# Mutations in a nanobody against dihydrodipicolinate reductase

The target is dihydrodipicolinate reductase from Sulfitobacter.

Target sequence: MMRVGMMILLVLPAFQATADGVQWTALDGPAIASALTDTIIDYEDKWQDFRASGRTLYFSGHESWGYWEVRQDRYCSMWPPSDLWTCYDIQQSGKRLRFIDNSGDMTEGVFRVTN

Starting nanobody, numbered sequentially along the chain: QVQLVESGGGLVQPGGSLRLSCVASGFTSSTLYVVYMGWFRQAPGKEREGLSRINILIDIITSYSDSVKGRFTISRDNAKNTVYLQMNSLKPEDTAVYYCARLVWDSETSKNYDYWGQGTQVTVSS

Here is the predicted structure of the unmutated complex.
Amino acid sequence: MMRVGMMILLVLPAFQATADGVQWTALDGPAIASALTDTIIDYEDKWQDFRASGRTLYFSGHESWGYWEVRQDRYCSMWPPSDLWTCYDIQQSGKRLRFIDNSGDMTEGVFRVTN
Amino acid sequence: QVQLVESGGGLVQPGGSLRLSCVASGFTSSTLYVVYMGWFRQAPGKEREGLSRINILIDIITSYSDSVKGRFTISRDNAKNTVYLQMNSLKPEDTAVYYCARLVWDSETSKNYDYWGQGTQVTVSS
């Protein structure tokens, strides 16, 4: 019969993972809706406009229009002519957001300081 | 029913200050979430103008139109379910009816609904 204390600590790796010195907060569905709806996020020389209508505009030197919504606790988007929805976990630290895909790849953006 | 009530309007001299309040009441549901609140204004014969916005449920992110940036400050008191607009260095061109609004997200349908107050008059006159 094994003893409990050591095994419990090892099973909670999310809190034992190395801190990167920056505090990031995972956003749930309502928080994602609050962060993105009617906002513009800047990604260096690109940006994305998230509209309450569920439309989204990605500018990368040219305009790309898609659709977005919150599904459970994830941000999801679909970009015609593809009808595939791709979903991301969202984390926030101050004015910074991370978009984390299923492979763990991160794209970081910043809230634009405009209306 | 959901109600938004603005207060704090009135007559003020140029260079003066006013603080508007927007109180939300009668709104509670496990699937409806206020995602942001904002201040708007409309002067006679002009289109409604967005002034400032504050996000709810996340670290505070605020934004301002160029016409009010540096003079107006939006803030929130979560315990009172109230949003404020501090208006400093007021000018005659700030004369308008001021409205608060909020965007509500329905987690079951992923649809958004906007709700508006009745407005409060601000008059800046010498």

All structures and outcomes here are computed views of the interface, not laboratory measurements.

## 1. I58V + L103W

Upon I58V + L103W, the complex is predicted to form far less readily. In CDR2, the shorter Val58 keeps target Leu27, Ala31 and Ala35 but loses Gln92, as does binder Asp59. In CDR3, Leu103 rests against target Thr37, whereas Trp103 only grazes target Asp38. Either loss of packing could be responsible. The starting design remains the incumbent.

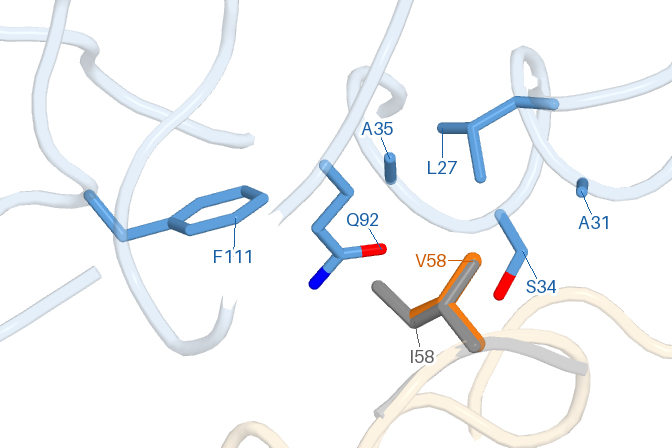
I58V beside target Leu27, Ala31, Ala35 and Gln92, with the old side chain gray, the new one orange and target residues blue. The close-ups each come from a single predicted structure, whose polar contacts are dashed; some don't hold up in repeat predictions, and the text doesn't count them.

## 2. I61P + W105Y + N112I

Predicted affinity after I61P + W105Y + N112I is improved. In CDR3, Tyr105 keeps the tryptophan's packing against target Pro30, Ala33 and Val70, loses Gly29 and adds a hydrogen bond to the Val70 backbone. Binder Ile112 gives up the asparagine's hydrogen bond to the backbone of target Ala52 but lies against both Ala52 and Thr37. In CDR2, Pro61 leaves target Lys95 and Phe111, and binder Ile60 takes over the latter.

The new hydrogen bond and broader nonpolar contact plausibly outweigh the losses, though no mutation is isolated. All three are carried forward.

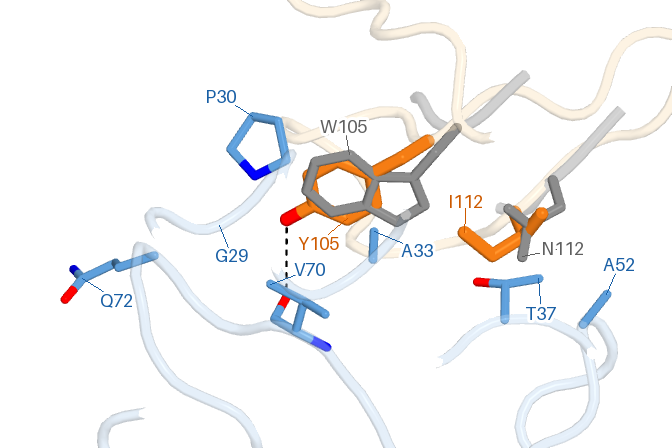
W105Y and N112I with target Pro30, Ala33, Thr37, Ala52 and Val70.

## 3. R53S + I60A

Against the incumbent, R53S + I60A is computed to be far worse. The mutant has no reliable placement on the target. In the incumbent's CDR2, Arg53 hydrogen-bonds to the backbone of target Thr37 and Asp38, and Ile60 meets target Phe111. Serine and alanine are probably too short to do the same, and neither is kept.

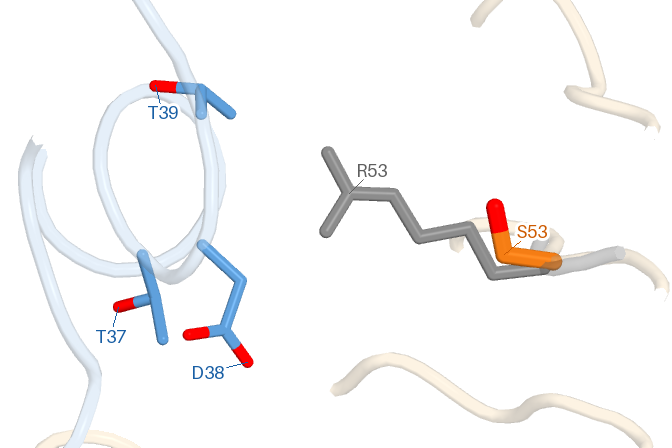
R53S, overlaid on the earlier design's pose, with target Thr37, Asp38 and Thr39.

## 4. L57H + I112M

Modelled binding after L57H + I112M deteriorates sharply. In CDR2, Leu57 sits against target Pro30 and Ser34, but the more polar His57 only brushes target Ala31 and Ser34. Binder Met112 retains target Thr37 and Ala52, while binder Arg53 loses its hydrogen bond to that threonine. Looser packing at position 57 is a possible cause, although the methionine may contribute. The incumbent stands.

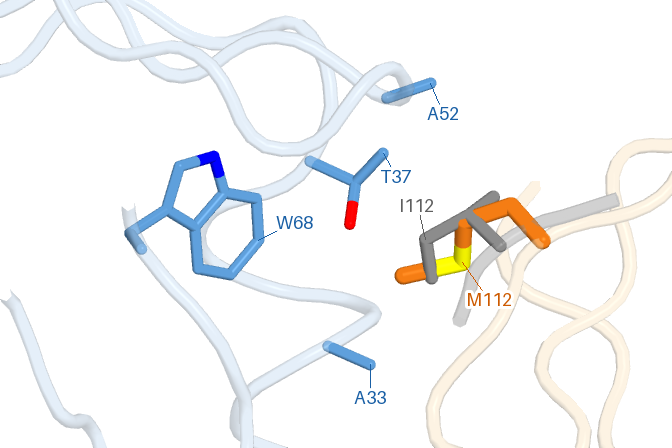
I112M among target Ala33, Thr37, Ala52 and Trp68.

## 5. Y33L + L57I

The predicted binding call for Y33L + L57I is a large loss, and the pair is dropped. No dependable complex emerges. In the incumbent, Tyr33 of CDR1 and Leu57 of CDR2 both contact target Pro30. Removing the aromatic ring and shifting the side-chain branch may each spoil the fit around that proline.

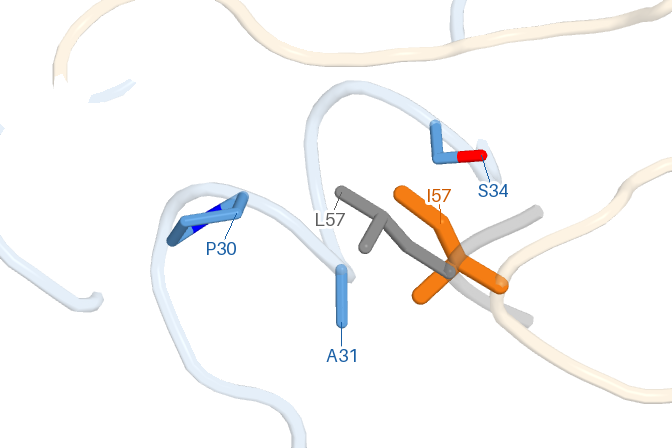
L57I near target Pro30, Ala31 and Ser34.

## 6. Y33S + I58N + I112L

Upon Y33S + I58N + I112L, the complex is expected to form far less readily. Its geometry is too uncertain to assign new contacts. The mutations remove the ring beside target Pro30, put an amide where isoleucine meets target Ser34 and Ala35, and reshape the side chain facing target Thr37 and Ala52. Lost nonpolar surface is a reasonable explanation. The incumbent is retained.

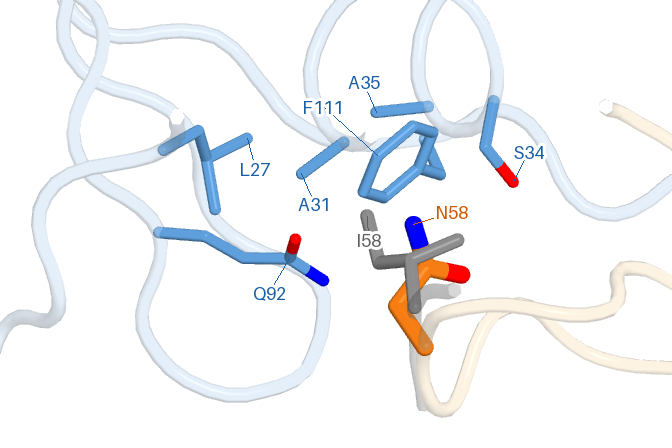
I58N with target Ala31, Ser34, Ala35 and Gln92.

## 7. Y36A + I56P

Computed affinity after Y36A + I56P is improved. In CDR1, Ala36 abandons the tyrosine's packing and hydrogen bond with target Asp38. In CDR2, Pro56 lightly touches target Ser34, where isoleucine has no lasting contact. Binder Arg53 shifts a hydrogen bond from the backbone of target Asp38 to that of Ser34, which binder Asn55 releases. Binder Ile60 gains target Lys95, and binder Leu103 regains target Thr37.

Removing bulk or stiffening CDR2 may let these neighbors settle better, but the effects cannot be separated. Both mutations enter the incumbent.

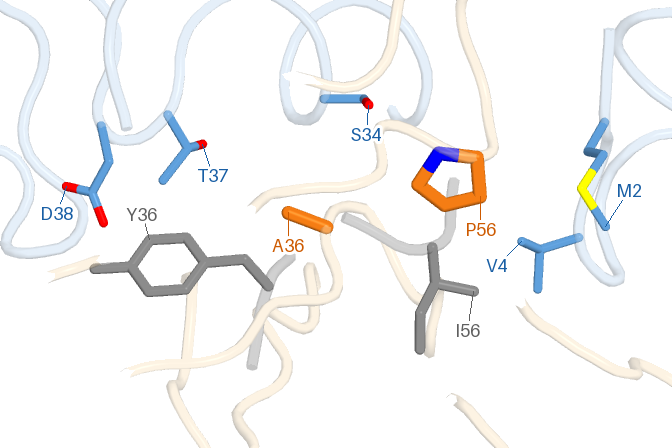
Y36A and I56P with target Ser34, Thr37 and Asp38.

## 8. V35I + P56I + I112A

Relative to the incumbent, V35I + P56I + I112A is predicted to be far worse. In CDR1, Ile35 keeps the valine's contacts and adds target Thr37, while binder Ile56 still only skims target Ser34. Binder Ala112 loses target Trp68 and scarcely reaches Thr37 and Ala52, and binder Tyr105 loses its hydrogen bond to target Val70. Binder Asp114 also nears the like-charged target Asp38. These changes suggest a poorly seated CDR3, and the mutant is set aside.

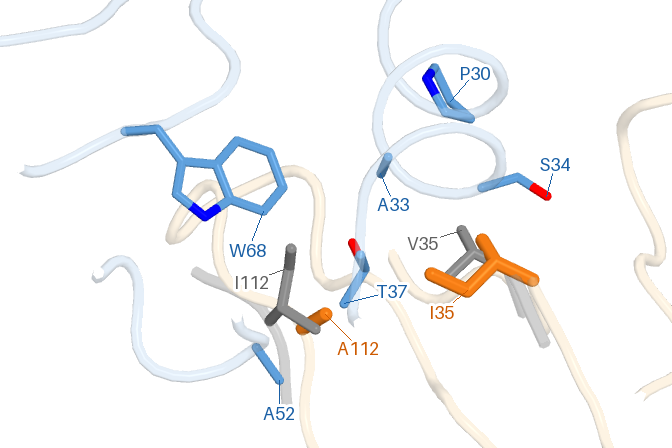
V35I and I112A with target Ala33, Ser34, Thr37, Ala52 and Trp68.

## 9. M37S + I58N

Predicted binding after M37S + I58N deteriorates. Binder position 37 makes no stable target contact as either residue. Binder Asn58 keeps target Ala35 and hydrogen-bonds to Gln92, but loses the isoleucine's packing against Ala31 and Ser34. The polar bond apparently fails to compensate, though M37S could act through the nanobody's own fold. The incumbent is unchanged.

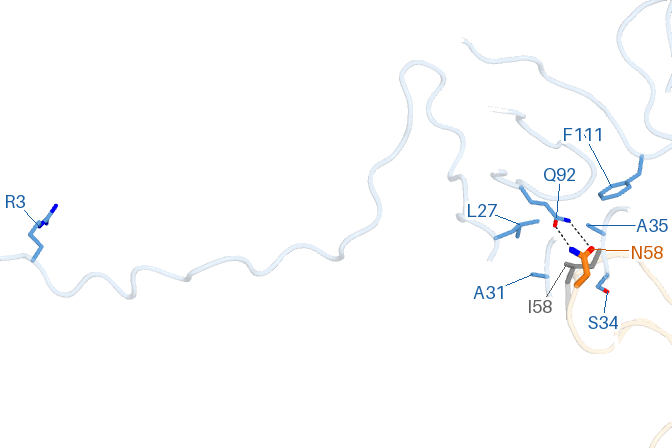
I58N alongside target Ala31, Ser34, Ala35, Gln92 and Phe111.

## 10. R53Y + P61L

The computed binding call for R53Y + P61L is a large loss. The mutant finds no well-defined orientation and is not kept. Tyrosine probably cannot reproduce the hydrogen bonds from binder Arg53 to the backbone of target Ser34 and Thr37. Binder Pro61 has no persistent target contact, so the contacts leave the role of P61L unexplained.

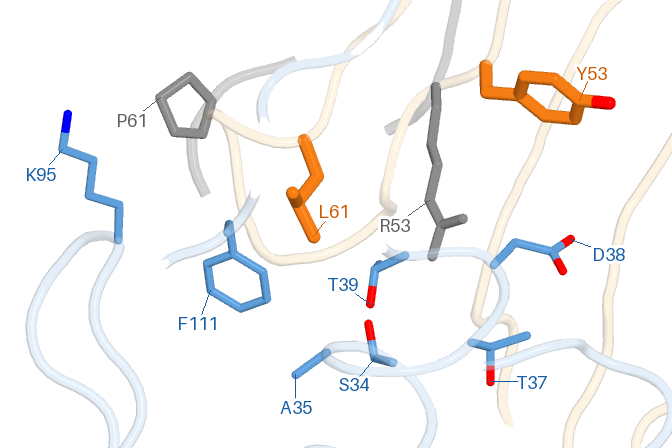
R53Y and P61L with target Ser34, Thr37, Asp38, Lys95 and Phe111.

## 11. L103K + Y105F

Upon L103K + Y105F, the complex is predicted to form about as readily. Binder Lys103 gives up target Thr37 and forms a salt bridge with Asp38. Binder Phe105 retains target Pro30, Ala33 and Val70 but loses Gly29 and, lacking a hydroxyl, the hydrogen bond to Val70. Either the ring does most of the work or the salt bridge offsets the missing bond. The incumbent stays.

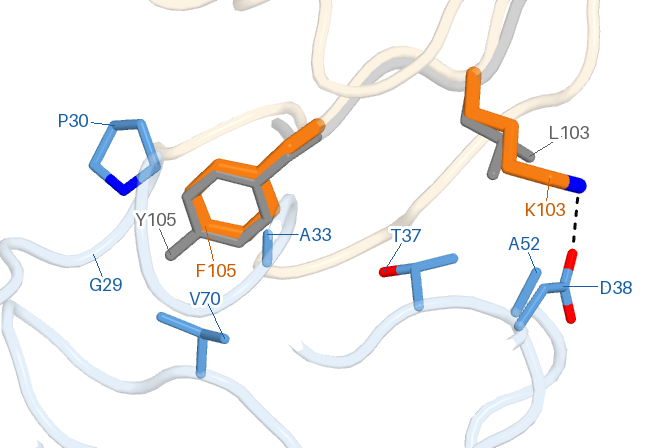
L103K and Y105F with target Pro30, Ala33, Thr37, Asp38 and Val70.

## 12. M37S + P56I + I112P

Modelled affinity after M37S + P56I + I112P is greatly reduced. Binder positions 37 and 56 still make little or no target contact. Binder Pro112 holds target Thr37 and Ala52 but loses Trp68. Binder Tyr105 loses its hydrogen bond to target Val70, and binder Val35 leaves target Ala33. Removing one proline and adding another may distort CDR2 and CDR3. None of the mutations is adopted.

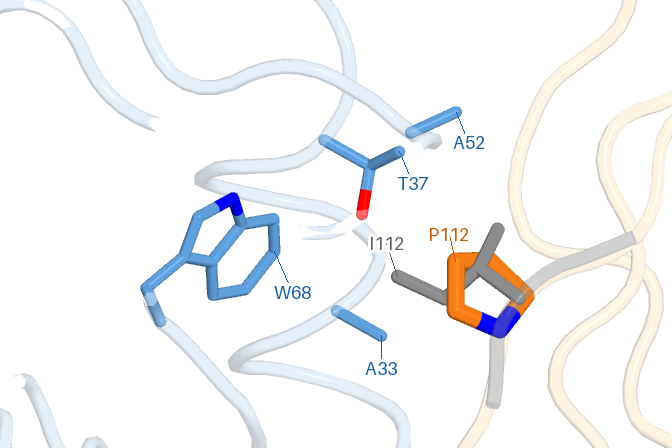
I112P beside target Ala33, Thr37, Ala52 and Trp68.

## 13. Y33F + L103Y

Compared with the incumbent, Y33F + L103Y is computed to be roughly equivalent and does not replace it. Binder Phe33 maintains contact with target Pro30, suggesting that the hydroxyl is dispensable. Binder Tyr103 keeps target Thr37 and Asp38, reaches Ala52 and hydrogen-bonds to Asp38, while binder Lys111 forms a salt bridge with target Glu69. These gains may be offset as binder Ile60 loses target Lys95 and binder Ile112 loses target Trp68.

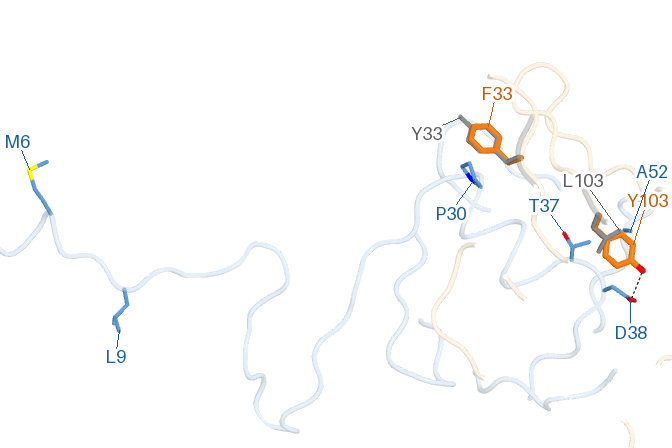
Y33F and L103Y with target Pro30, Thr37, Asp38 and Ala52.

## 14. R53Q + P56D

Expected binding after R53Q + P56D deteriorates severely. Neither new residue holds a target contact, so the arginine's hydrogen bonds to the backbone of target Ser34 and Thr37 disappear. Binder Asn55 picks up the backbone of target Ser34 without rescuing the mutant. Glutamine may lack the necessary reach or charge, and losing the proline may loosen CDR2. The incumbent remains.

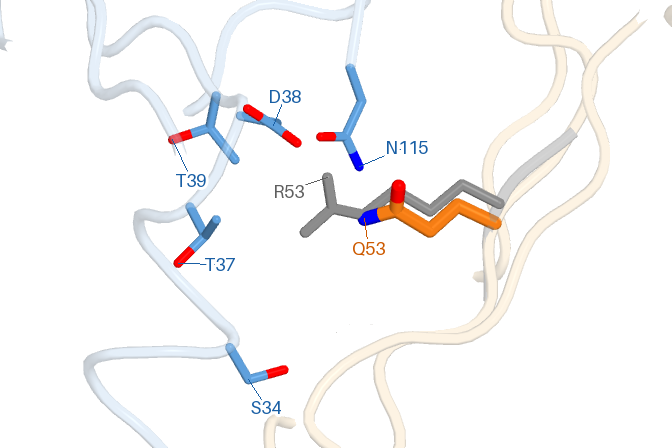
R53Q near target Ser34, Thr37 and Asp38.

## 15. M37A + I58N + I112L

The modelled binding call for M37A + I58N + I112L is a large loss. Binder Ala37 stays out of contact, and binder Leu112 preserves the isoleucine's partners. Binder Asn58 exchanges packing along target Ala31, Ser34 and Ala35 for hydrogen bonds to Ser34 and the Ala31 backbone. Polar bonds again seem a poor substitute here, but the contacts do not clearly explain why the loss exceeds that of mutant 9. The mutations are discarded.

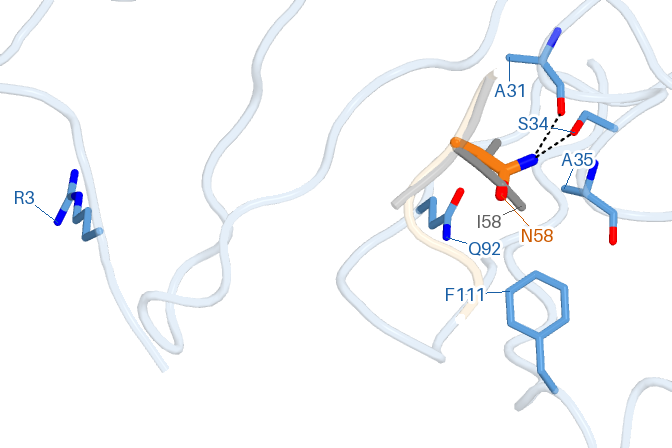
I58N among target Ala31, Ser34, Ala35 and Gln92.

## 16. Y33M + L57M

Upon Y33M + L57M, the complex is computed to form far less readily. Both methionines keep target Pro30, and binder Met57 adds target Ala31 and Ser34. Elsewhere, binder Ile60 loses target Lys95 and binder Ile112 trades target Ala52 for Ala33. The contacts hardly account for so large a decline, though flexible methionines may cost more to immobilize. The incumbent holds.

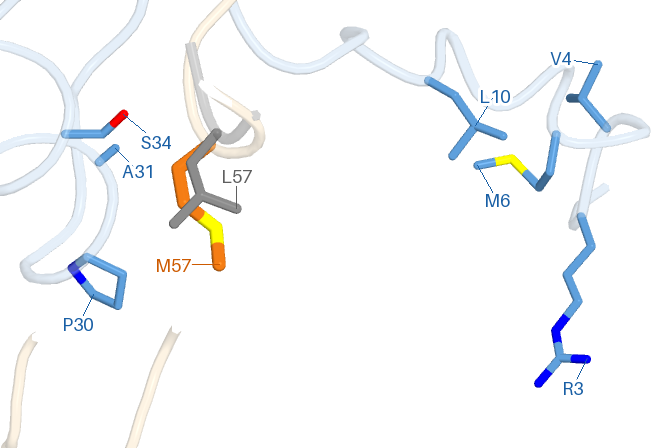
L57M with target Pro30, Ala31 and Ser34.

## 17. Y33L + I58Q

Predicted affinity after Y33L + I58Q is much reduced. No trustworthy bound arrangement is obtained. The mutant removes the aromatic ring from target Pro30 and offers a polar side chain to the helical face of target Ala31, Ser34 and Ala35. As in mutant 6, either change could weaken packing, and neither is carried forward.

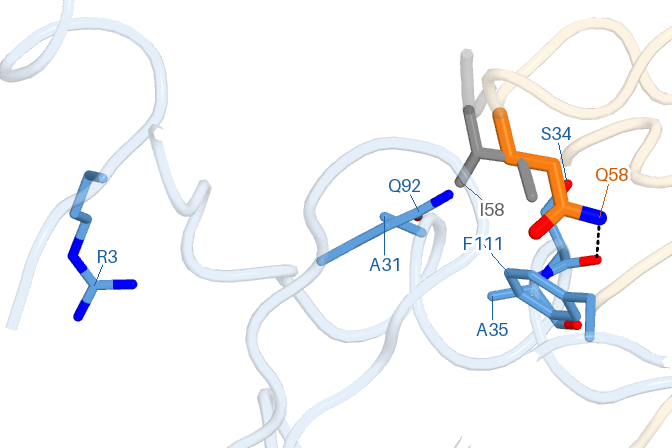
I58Q beside target Ala31, Ser34, Ala35 and Gln92.

## 18. V34G + V35W + I112W

Against the incumbent, V34G + V35W + I112W is predicted to be far worse. The mutant cannot be placed with confidence and is rejected. Binder Val35 normally fits against target Ala33 and Ser34, and binder Ile112 against target Thr37, Ala52 and Trp68. Tryptophan may overfill both sites. Binder Val34 has no regular target contact, but glycine there could destabilize CDR1.

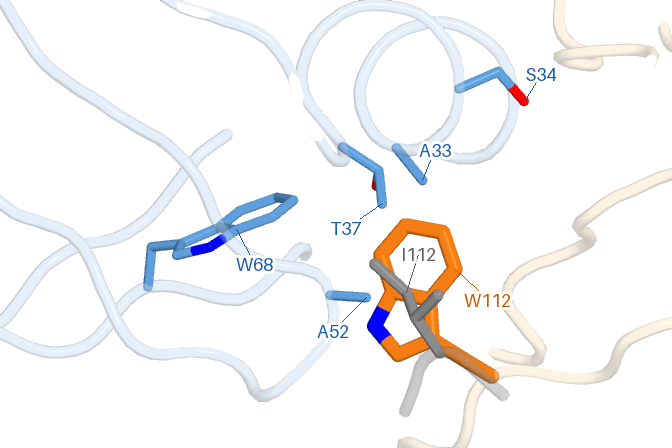
I112W with target Ala33, Thr37, Ala52 and Trp68.

## Final design

The best design is mutant 7, which differs from the start by Y36A + I56P + I61P + W105Y + N112I. It is predicted to bind far better than the starting nanobody, and its interface is modelled with confidence.

Final sequence: QVQLVESGGGLVQPGGSLRLSCVASGFTSSTLYVVAMGWFRQAPGKEREGLSRINPLIDIPTSYSDSVKGRFTISRDNAKNTVYLQMNSLKPEDTAVYYCARLVYDSETSKIYDYWGQGTQVTVSS

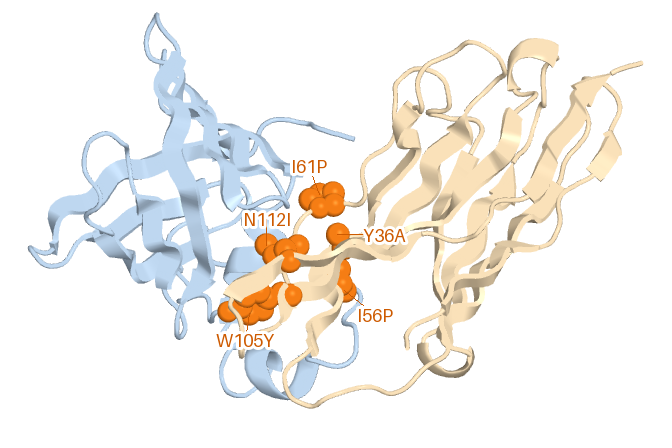
The whole final complex, with the target pale blue, the binder pale orange and side chains that differ from the start as orange spheres.

## What the target favors

The predictions favor close packing around the target helix from Gly29 to Ala35 and the adjoining Thr37, supported by hydrogen bonds to the target backbone. Because every mutant combines mutations, preferences at single positions are inferences.

In CDR1, the favored residues are an aromatic, tyrosine or phenylalanine, at position 33 against target Pro30, and a compact Val35 against target Ala33 and Ser34. In CDR2, Arg53 supplies a long hydrogen-bond donor, Leu57 and Ile58 cover the helix with branched nonpolar side chains, and Ile60 meets target Lys95 and Phe111. Binder Ala36, Pro56 and Pro61 accompany the gains and may act indirectly.

In CDR3, the predictions favor an aromatic ring at position 105 against target Pro30, Ala33 and Val70, and Ile112 against target Thr37, Ala52 and Trp68. Binder Ser110 adds contact with target Glu69 and Val70. Binder position 103 appears more tolerant, accepting lysine or tyrosine beside target Asp38 without net gain.

In the binder, the predictions argue against replacing Arg53, removing the ring at 33, making 58 polar, or altering the size and shape of residues 35, 57, 58 and 112. Added hydrogen bonds or contacts do not by themselves improve predicted binding.